# An antibody Fv against a Planctobacterium marinum GAF domain

A tryptophan on a strand of the target marks this site, beside a helical face that mixes nonpolar and charged side chains. The target is a GAF domain-containing protein from Planctobacterium marinum, and the binder is an antibody Fv. Every structure here is a model, and every binding outcome is predicted from such models rather than measured.

Target sequence: MDPLFKLNTCLTNPDLSGQQKLEMVCATVHKLIPGADRVSLWLFNESKSQVSSLICFDATSKSWCDQITLRREDFGIYFDAILNREFVDAPDAATHPDTKCFNESYFTPLNIQSLLDYILHRNFEPQGILCCESVGRQVHWSEEDKQTLKKIARSCSFFFNLSTN

Starting Fv: VH: QVQLKQSGPGLVQPSQSLSITCTVSGFSLTSYGVHWVRQSPGKGLEWLGVIWYDGSTIYNTPFTSRLSINKDNSKSQVFFKMNSLQSNDTAIYYCARSFGNDLSYLDYWGQGTLVTVSA VL: DILLTQSPVILSVSPGERVSFSCRASQSVTVLLHWYQQRTNGSPRLLIKYDFLEDDGIPSRFSGSGSGTDFTLSINSVESEDIADYYCQQGRSSPLTFGAGTKLELK

A model of the two together, with the target as the first chain:
Amino acid sequence: MDPLFKLNTCLTNPDLSGQQKLEMVCATVHKLIPGADRVSLWLFNESKSQVSSLICFDATSKSWCDQITLRREDFGIYFDAILNREFVDAPDAATHPDTKCFNESYFTPLNIQSLLDYILHRNFEPQGILCCESVGRQVHWSEEDKQTLKKIARSCSFFFNLSTN
Amino acid sequence: QVQLKQSGPGLVQPSQSLSITCTVSGFSLTSYGVHWVRQSPGKGLEWLGVIWYDGSTIYNTPFTSRLSINKDNSKSQVFFKMNSLQSNDTAIYYCARSFGNDLSYLDYWGQGTLVTVSA
Amino acid sequence: DILLTQSPVILSVSPGERVSFSCRASQSVTVLLHWYQQRTNGSPRLLIKYDFLEDDGIPSRFSGSGSGTDFTLSINSVESEDIADYYCQQGRSSPLTFGAGTKLELK
Repeated sequence: MDPLFKLNTCLTNPDLSGQQKLEMVCATVHKLIPGADRVSLWLFNESKSQVSSLICFDATSKSWCDQITLRREDFGIYFDAILNREFVDAPDAATHPDTKCFNESYFTPLNIQSLLDYILHRNFEPQGILCCESVGRQVHWSEEDKQTLKKIARSCSFFFNLSTN
Repeated sequence: QVQLKQSGPGLVQPSQSLSITCTVSGFSLTSYGVHWVRQSPGKGLEWLGVIWYDGSTIYNTPFTSRLSINKDNSKSQVFFKMNSLQSNDTAIYYCARSFGNDLSYLDYWGQGTLVTVSA
Repeated sequence: DILLTQSPVILSVSPGERVSFSCRASQSVTVLLHWYQQRTNGSPRLLIKYDFLEDDGIPSRFSGSGSGTDFTLSINSVESEDIADYYCQQGRSSPLTFGAGTKLELK
């Protein structure tokens, strides 16, 4: 069975709750992408001045993380990168020019080494971010990994409204 | 490390109450629900109820008149109380964790508390 | 209540064999069907969540499939440590319900 096909079927099912869909997205990314030790979905506010986590799974502790809010005034280089390019591929997140701003407050405390993020859209507007991070080791994301995460981000963008559930 | 550790009496007289405390570590009761499940040779695994992260509860219908689940978030403790025990309540009682406020899978379980109701 | 019927009651196999466990629901549970392993004197251990997603740290020889009412847990090459009881559980409707289990034993 193709997990991506099954995920897409689940994302369109009105009998599943928004929380169940978000959990299944995180678990599917973790299953399909080697090194996806943390998987999270984030929602921008209307002005795109901040982004807040909707859900975050950390496989290294088998736990769902507390909500975090990141402000554009603190991380403007990253916000510009993800909003303009619609993805960020940072195998060395601590030195990558678009992500190194996270070192002190985010990467170092959580031991995050690599990052692969894709934008999520709603009505052709940026809505949020699908984020995949490695913990304790560097990961060079393959072209297959990037295409898999992009497909999942596209499915999230197409099938459900992250702003309500 | 996520752990659920159970305490409480192992032998209970008929018509008495059962109390079990589930002490959790490695996670917050403000983000997770805690379920109670018992296991007996006659009925297998039987769900008893849940206390959600916000303190609301759902009890399995046969137990609504005699089951009470409460918690103290600051002490990381969930309290299970069941009244009017009879011999067919003899079972291993488990606490188990779920994420959020949805009915779900139970990813971590306590070690179980064997409860014997004397004849 | 949603009834879960597991079959067979007992599976006897040799190490290295493929084995499959069946769970049928009395009504659709969509993919809200989960699998547990319970070793002698142990607590249940989550193996598979949402029908097809292995819990973290579960060996890759375990897999789940199905949807709606018919579900299968498979072990593609049984190891001696897999000797246990296996239970399915639905999370679609209150009350949560479990199957009666399938015992896996060695020949």

Numbering is sequential along each chain. Binder residues are labelled heavy or light, and all others belong to the target. At the start, heavy Y32 and heavy F99 lie against W64, while the light chain covers the helices. Each step modifies the best design so far, called the parent.

## CDR-H3 and the helical face

Step 1, heavy Y105R, is predicted to weaken binding sharply. The CDR-H3 tyrosine only grazes E23 and W64, and with arginine the complex cannot be modelled reliably. A positive charge near E23 might seem attractive, but the ring may help shape the loop. The starting design remains the parent.

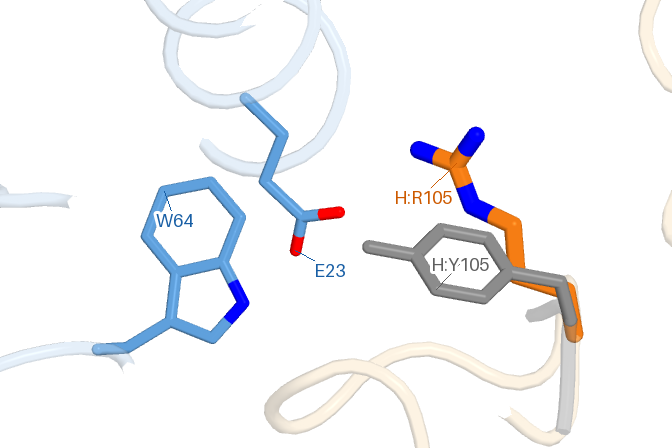
Heavy Y105R is laid onto the earlier pose near E23 and W64, with the old side chain gray, the new one orange and target residues blue. Here and below, any dashes link polar atoms that lie close in one sampled model; the description keeps to bonds found in a majority of the models.

Step 2, heavy D54G/light F52W, comes out ahead in the prediction. Heavy position 54, in CDR-H2, has no stable contact with either side chain. In CDR-L2, tryptophan keeps the phenylalanine's packing on P3 and K6 and also reaches T28. Light V31 gains L16, while light G66 loses a backbone hydrogen bond to K6. The larger ring plausibly covers more of the helices, though this step cannot separate the two replacements. Both are carried forward.

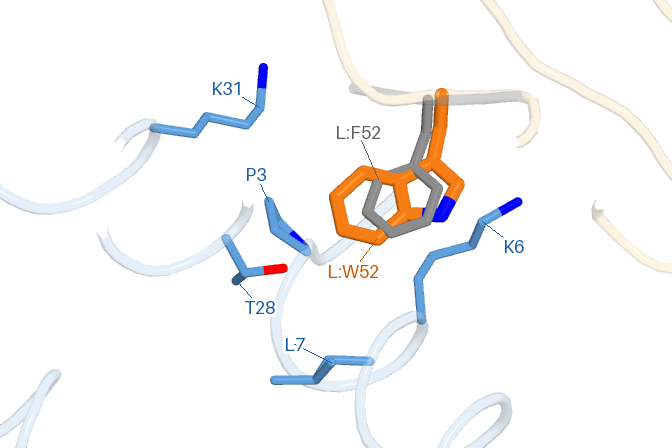
Light F52W is shown with P3, K6, L7, T28 and K31.

In step 3, heavy D102E, predicted binding is stronger. This CDR-H3 residue keeps its hydrogen bond to S17 and now also rests against Q19, probably because the extra methylene adds reach while preserving the carboxylate. Light L32 picks up Q20 and light W52 picks up L7, although heavy F99 leaves E23. The glutamate joins the parent.

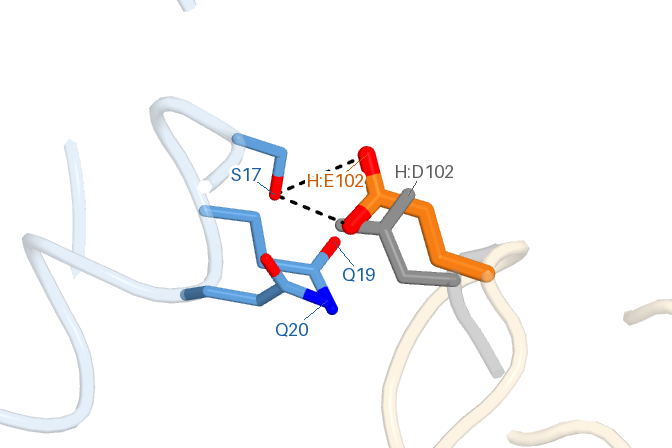
Heavy D102E is shown with S17, Q19 and Q20.

## The K62–W64 strand and the K6 helix

Step 4, heavy Y32E/light W52Y, is strongly disfavored by the calculation. In CDR-H1, glutamate still lies against W64 but lacks the tyrosine's hydrogen bond to its backbone. Light Y52 keeps P3 and K6 and trades L7 for M24, while light Y50 loses Q20 and light L53 loses M24. Both sides of the interface change, so either replacement could be responsible. Neither is kept.

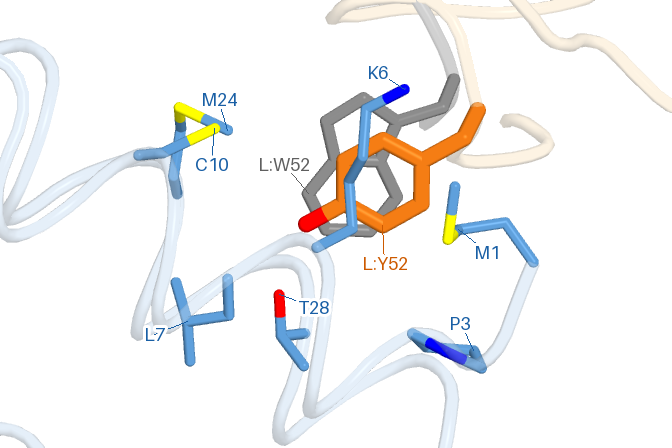
Light W52Y is shown with M1, P3, K6, L7, C10, M24 and T28.

Step 5, heavy Y108D, is predicted to strengthen binding. The CDR-H3 tyrosine packs on K62, whereas the aspartate makes no lasting contact, so a direct salt bridge does not explain the gain. Heavy R97, however, acquires a hydrogen bond to S63. Removing the ring may let the base of the loop settle against the strand. This variant becomes the parent.

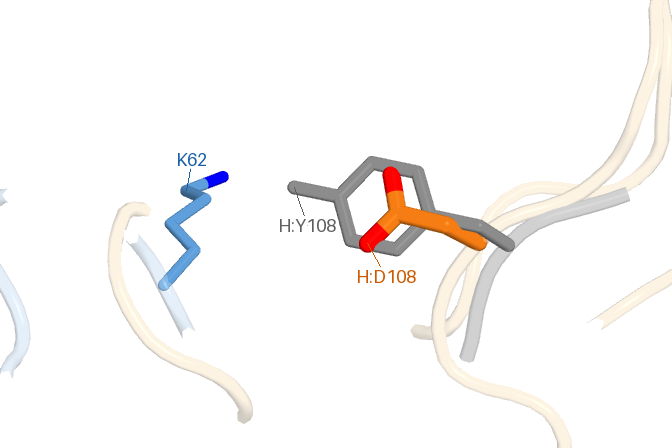
Heavy Y108D is shown with K62.

Step 6, light W52F, comes out behind in the prediction. Tryptophan lies on K6 and L7, and phenylalanine on P3 and K6. Light L53 gains T28 and light G66 regains its bond to K6, but these apparently do not compensate. This isolated reversal supports a contribution from tryptophan in step 2, perhaps through its broader nonpolar surface. Light W52 stays.

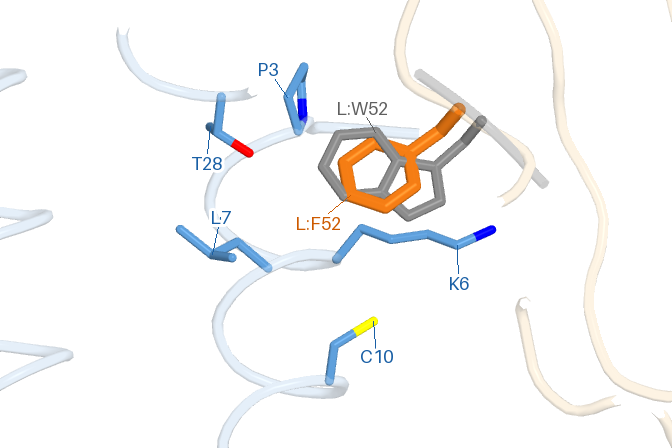
Light W52F is shown with P3, K6, L7, C10 and T28.

With step 7, light D51A, predicted binding is weaker. The CDR-L2 aspartate forms a salt bridge with K6, and the short, uncharged alanine offers nothing in its place. No other contact changes, which points to the charge pair as useful. The aspartate is retained.

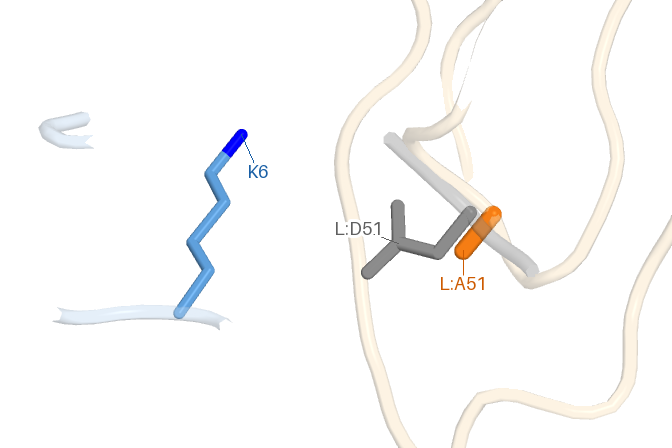
Light D51A is shown with K6.

## Around W64

Step 8, heavy F99G, falls far behind in the prediction. The CDR-H3 phenylalanine packs on Q19, I55 and W64 and makes a backbone hydrogen bond to Q19. Glycine makes only a backbone bond to W64. Heavy D107 and heavy D108 now engage K62 and light W52 reaches T28, but heavy R97 loses S63, heavy Y105 loses its bond to E23 and light Y50 loses Q20. The new contacts seem a poor substitute for a ring that fills this space and may steady the loop. The parent stands.

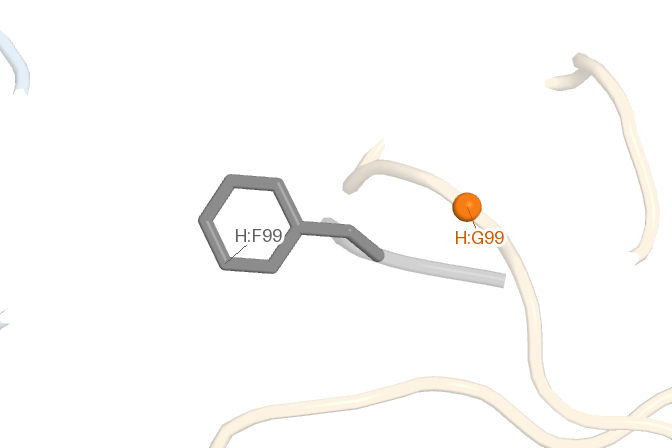
Heavy F99G is shown with the old binder laid onto the new pose, with no target residue close enough to be drawn.

For step 9, heavy Y32E, predicted binding is much weaker. Tyrosine packs on S63 and W64 and hydrogen-bonds to the W64 backbone, while glutamate merely brushes W64. Heavy R97 also loses S63, though heavy F99 regains E23. The strand appears to suit a ring with a hydrogen-bond donor. This replacement alone could account for the large drop in step 4, leaving the effect of light W52Y unresolved. The tyrosine stays.

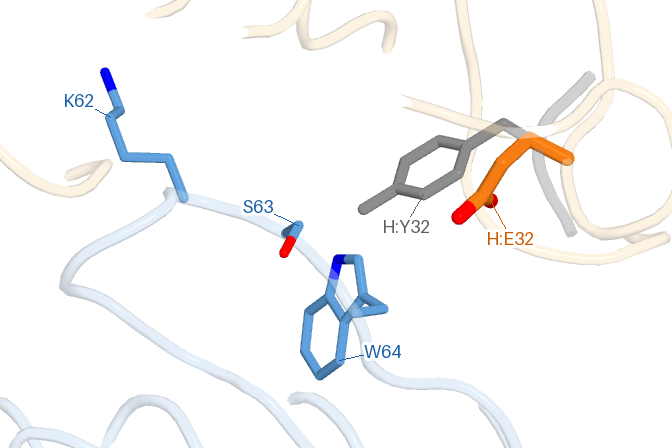
Heavy Y32E is shown with K62, S63 and W64.

## The Q19 region and the polar rim

Step 10, light E54A/R92Y, is disfavored by the calculation. It removes salt bridges from CDR-L2 to K31 and from CDR-L3 to D15, leaving only glancing contacts. Light D55 forms a bridge to K62, but heavy R97 and heavy Y105 lose their bonds to S63 and E23. Lost charge pairing is a likely cause, with each replacement's share unknown. Both are dropped.

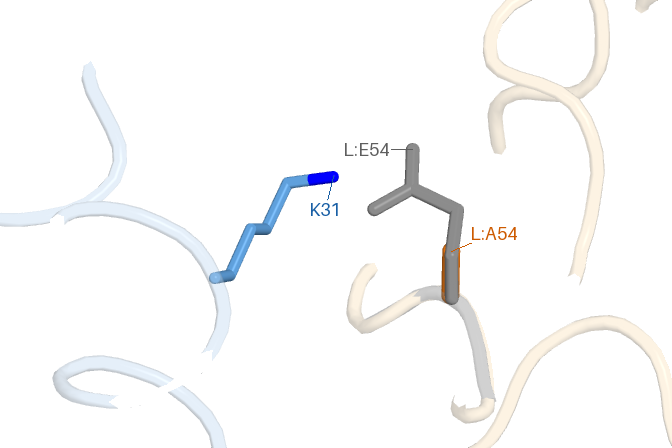
Light E54A is shown with K31.

Step 11, heavy F99Y/light T30K, is predicted to weaken binding greatly. Tyrosine keeps the phenylalanine's contacts. In CDR-L1, lysine turns slight contact with N13, D15 and L16 into packing and a salt bridge with D15. Heavy S31 also bonds to D66, while light W52 loses L7 and light L53 loses M24. These contacts do not readily explain so large a drop, and neither replacement is isolated. The parent is unchanged.

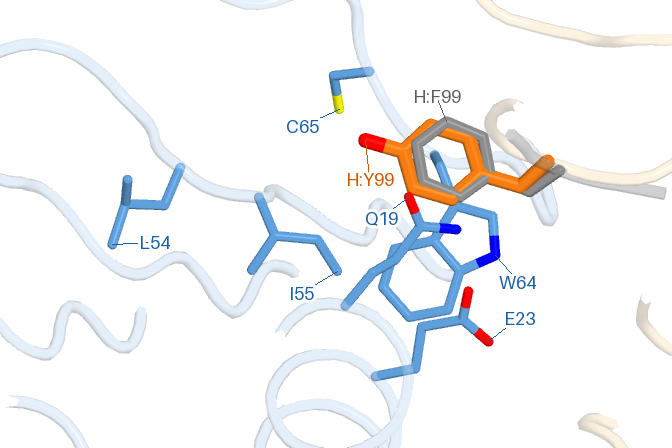
Heavy F99Y is shown with Q19, E23, L54, I55, W64 and C65.

Step 12, heavy E102T/light D51A, comes out far behind in the prediction. Threonine gives up the S17 hydrogen bond and scarcely reaches Q19, and alanine again forfeits the K6 bridge. Heavy S31 gains D66 and light T30 gains D15, but light V31 loses C10 and light W52 loses L7. The drop exceeds that of light D51A alone, suggesting that the shorter, neutral threonine adds a cost. Neither is adopted.

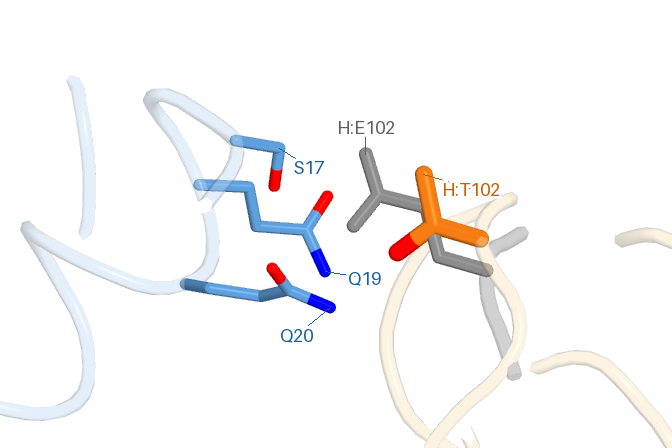
Heavy E102T is shown with S17, Q19 and Q20.

Step 13, heavy D107W/light D51K, is heavily disfavored by the calculation. Heavy D107, in CDR-H3, has no consistent target contact, while light D51 pairs with K6. The variant yields no dependable pose. Lysine could repel K6, and tryptophan could crowd the loop base, but neither explanation can be checked here. Both aspartates remain.

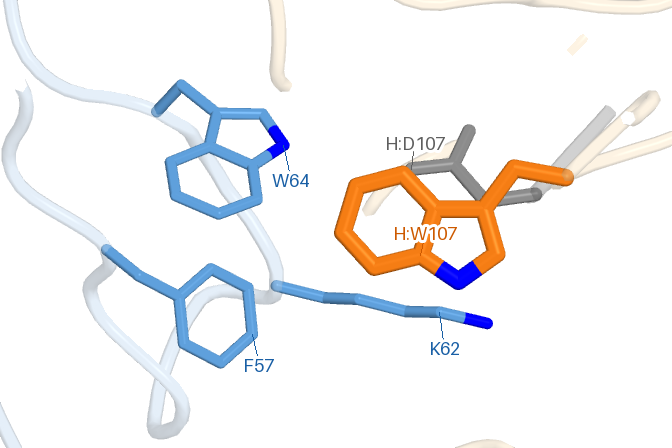
Heavy D107W is shown with F57, K62 and W64.

Step 14, heavy S31P, leaves predicted binding essentially unchanged. The CDR-H1 serine skims D66, and proline skims W64, C65 and D66, while heavy F99 regains E23. This peripheral position seems to tolerate either residue, and the parent keeps serine.

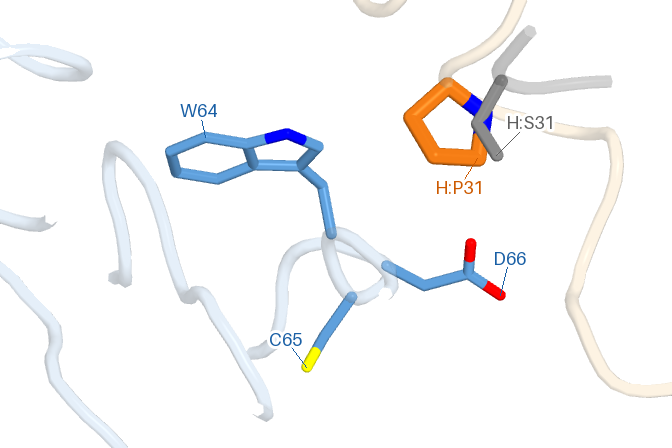
Heavy S31P is shown with W64, C65 and D66.

## The whole interface

The best design is the one from step 5, carrying heavy D54G/D102E/Y108D and light F52W. Its interface is modelled with confidence, and its predicted binding is far stronger than that of the starting Fv.

Final Fv: VH: QVQLKQSGPGLVQPSQSLSITCTVSGFSLTSYGVHWVRQSPGKGLEWLGVIWYGGSTIYNTPFTSRLSINKDNSKSQVFFKMNSLQSNDTAIYYCARSFGNELSYLDDWGQGTLVTVSA VL: DILLTQSPVILSVSPGERVSFSCRASQSVTVLLHWYQQRTNGSPRLLIKYDWLEDDGIPSRFSGSGSGTDFTLSINSVESEDIADYYCQQGRSSPLTFGAGTKLELK

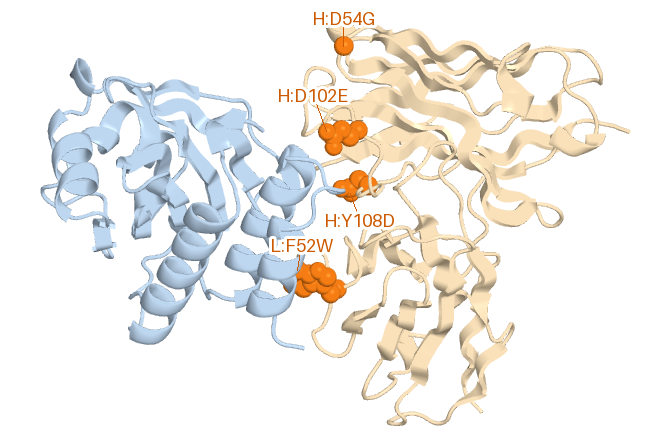
The final complex is shown with the target pale blue, the binder pale orange and side chains that differ from the start as orange spheres.

The predictions favor aromatic residues at the core: heavy Y32 on S63 and W64, heavy F99 against Q19, I55 and W64, heavy Y105 near E23, and light W52 on K6 and L7. Light V31, L32, Y50 and L53 cover the rest of the helical face, though none is tested by replacement.

Around that core, they favor glutamate at heavy 102 for S17 and Q19, and aspartate at light 51 for K6. Aspartate is preferred to tyrosine at heavy 108, where it accompanies the heavy R97 bond to S63. The salt bridges from light E54 to K31 and from light R92 to D15 are supported only as a pair.

The calculations argue against shrinking the core rings, swapping heavy Y32 or heavy Y105 for the charged residues tried, and removing established charge pairs. A new salt bridge alone is a poor guide, since several variants gain one and still come out behind in the prediction.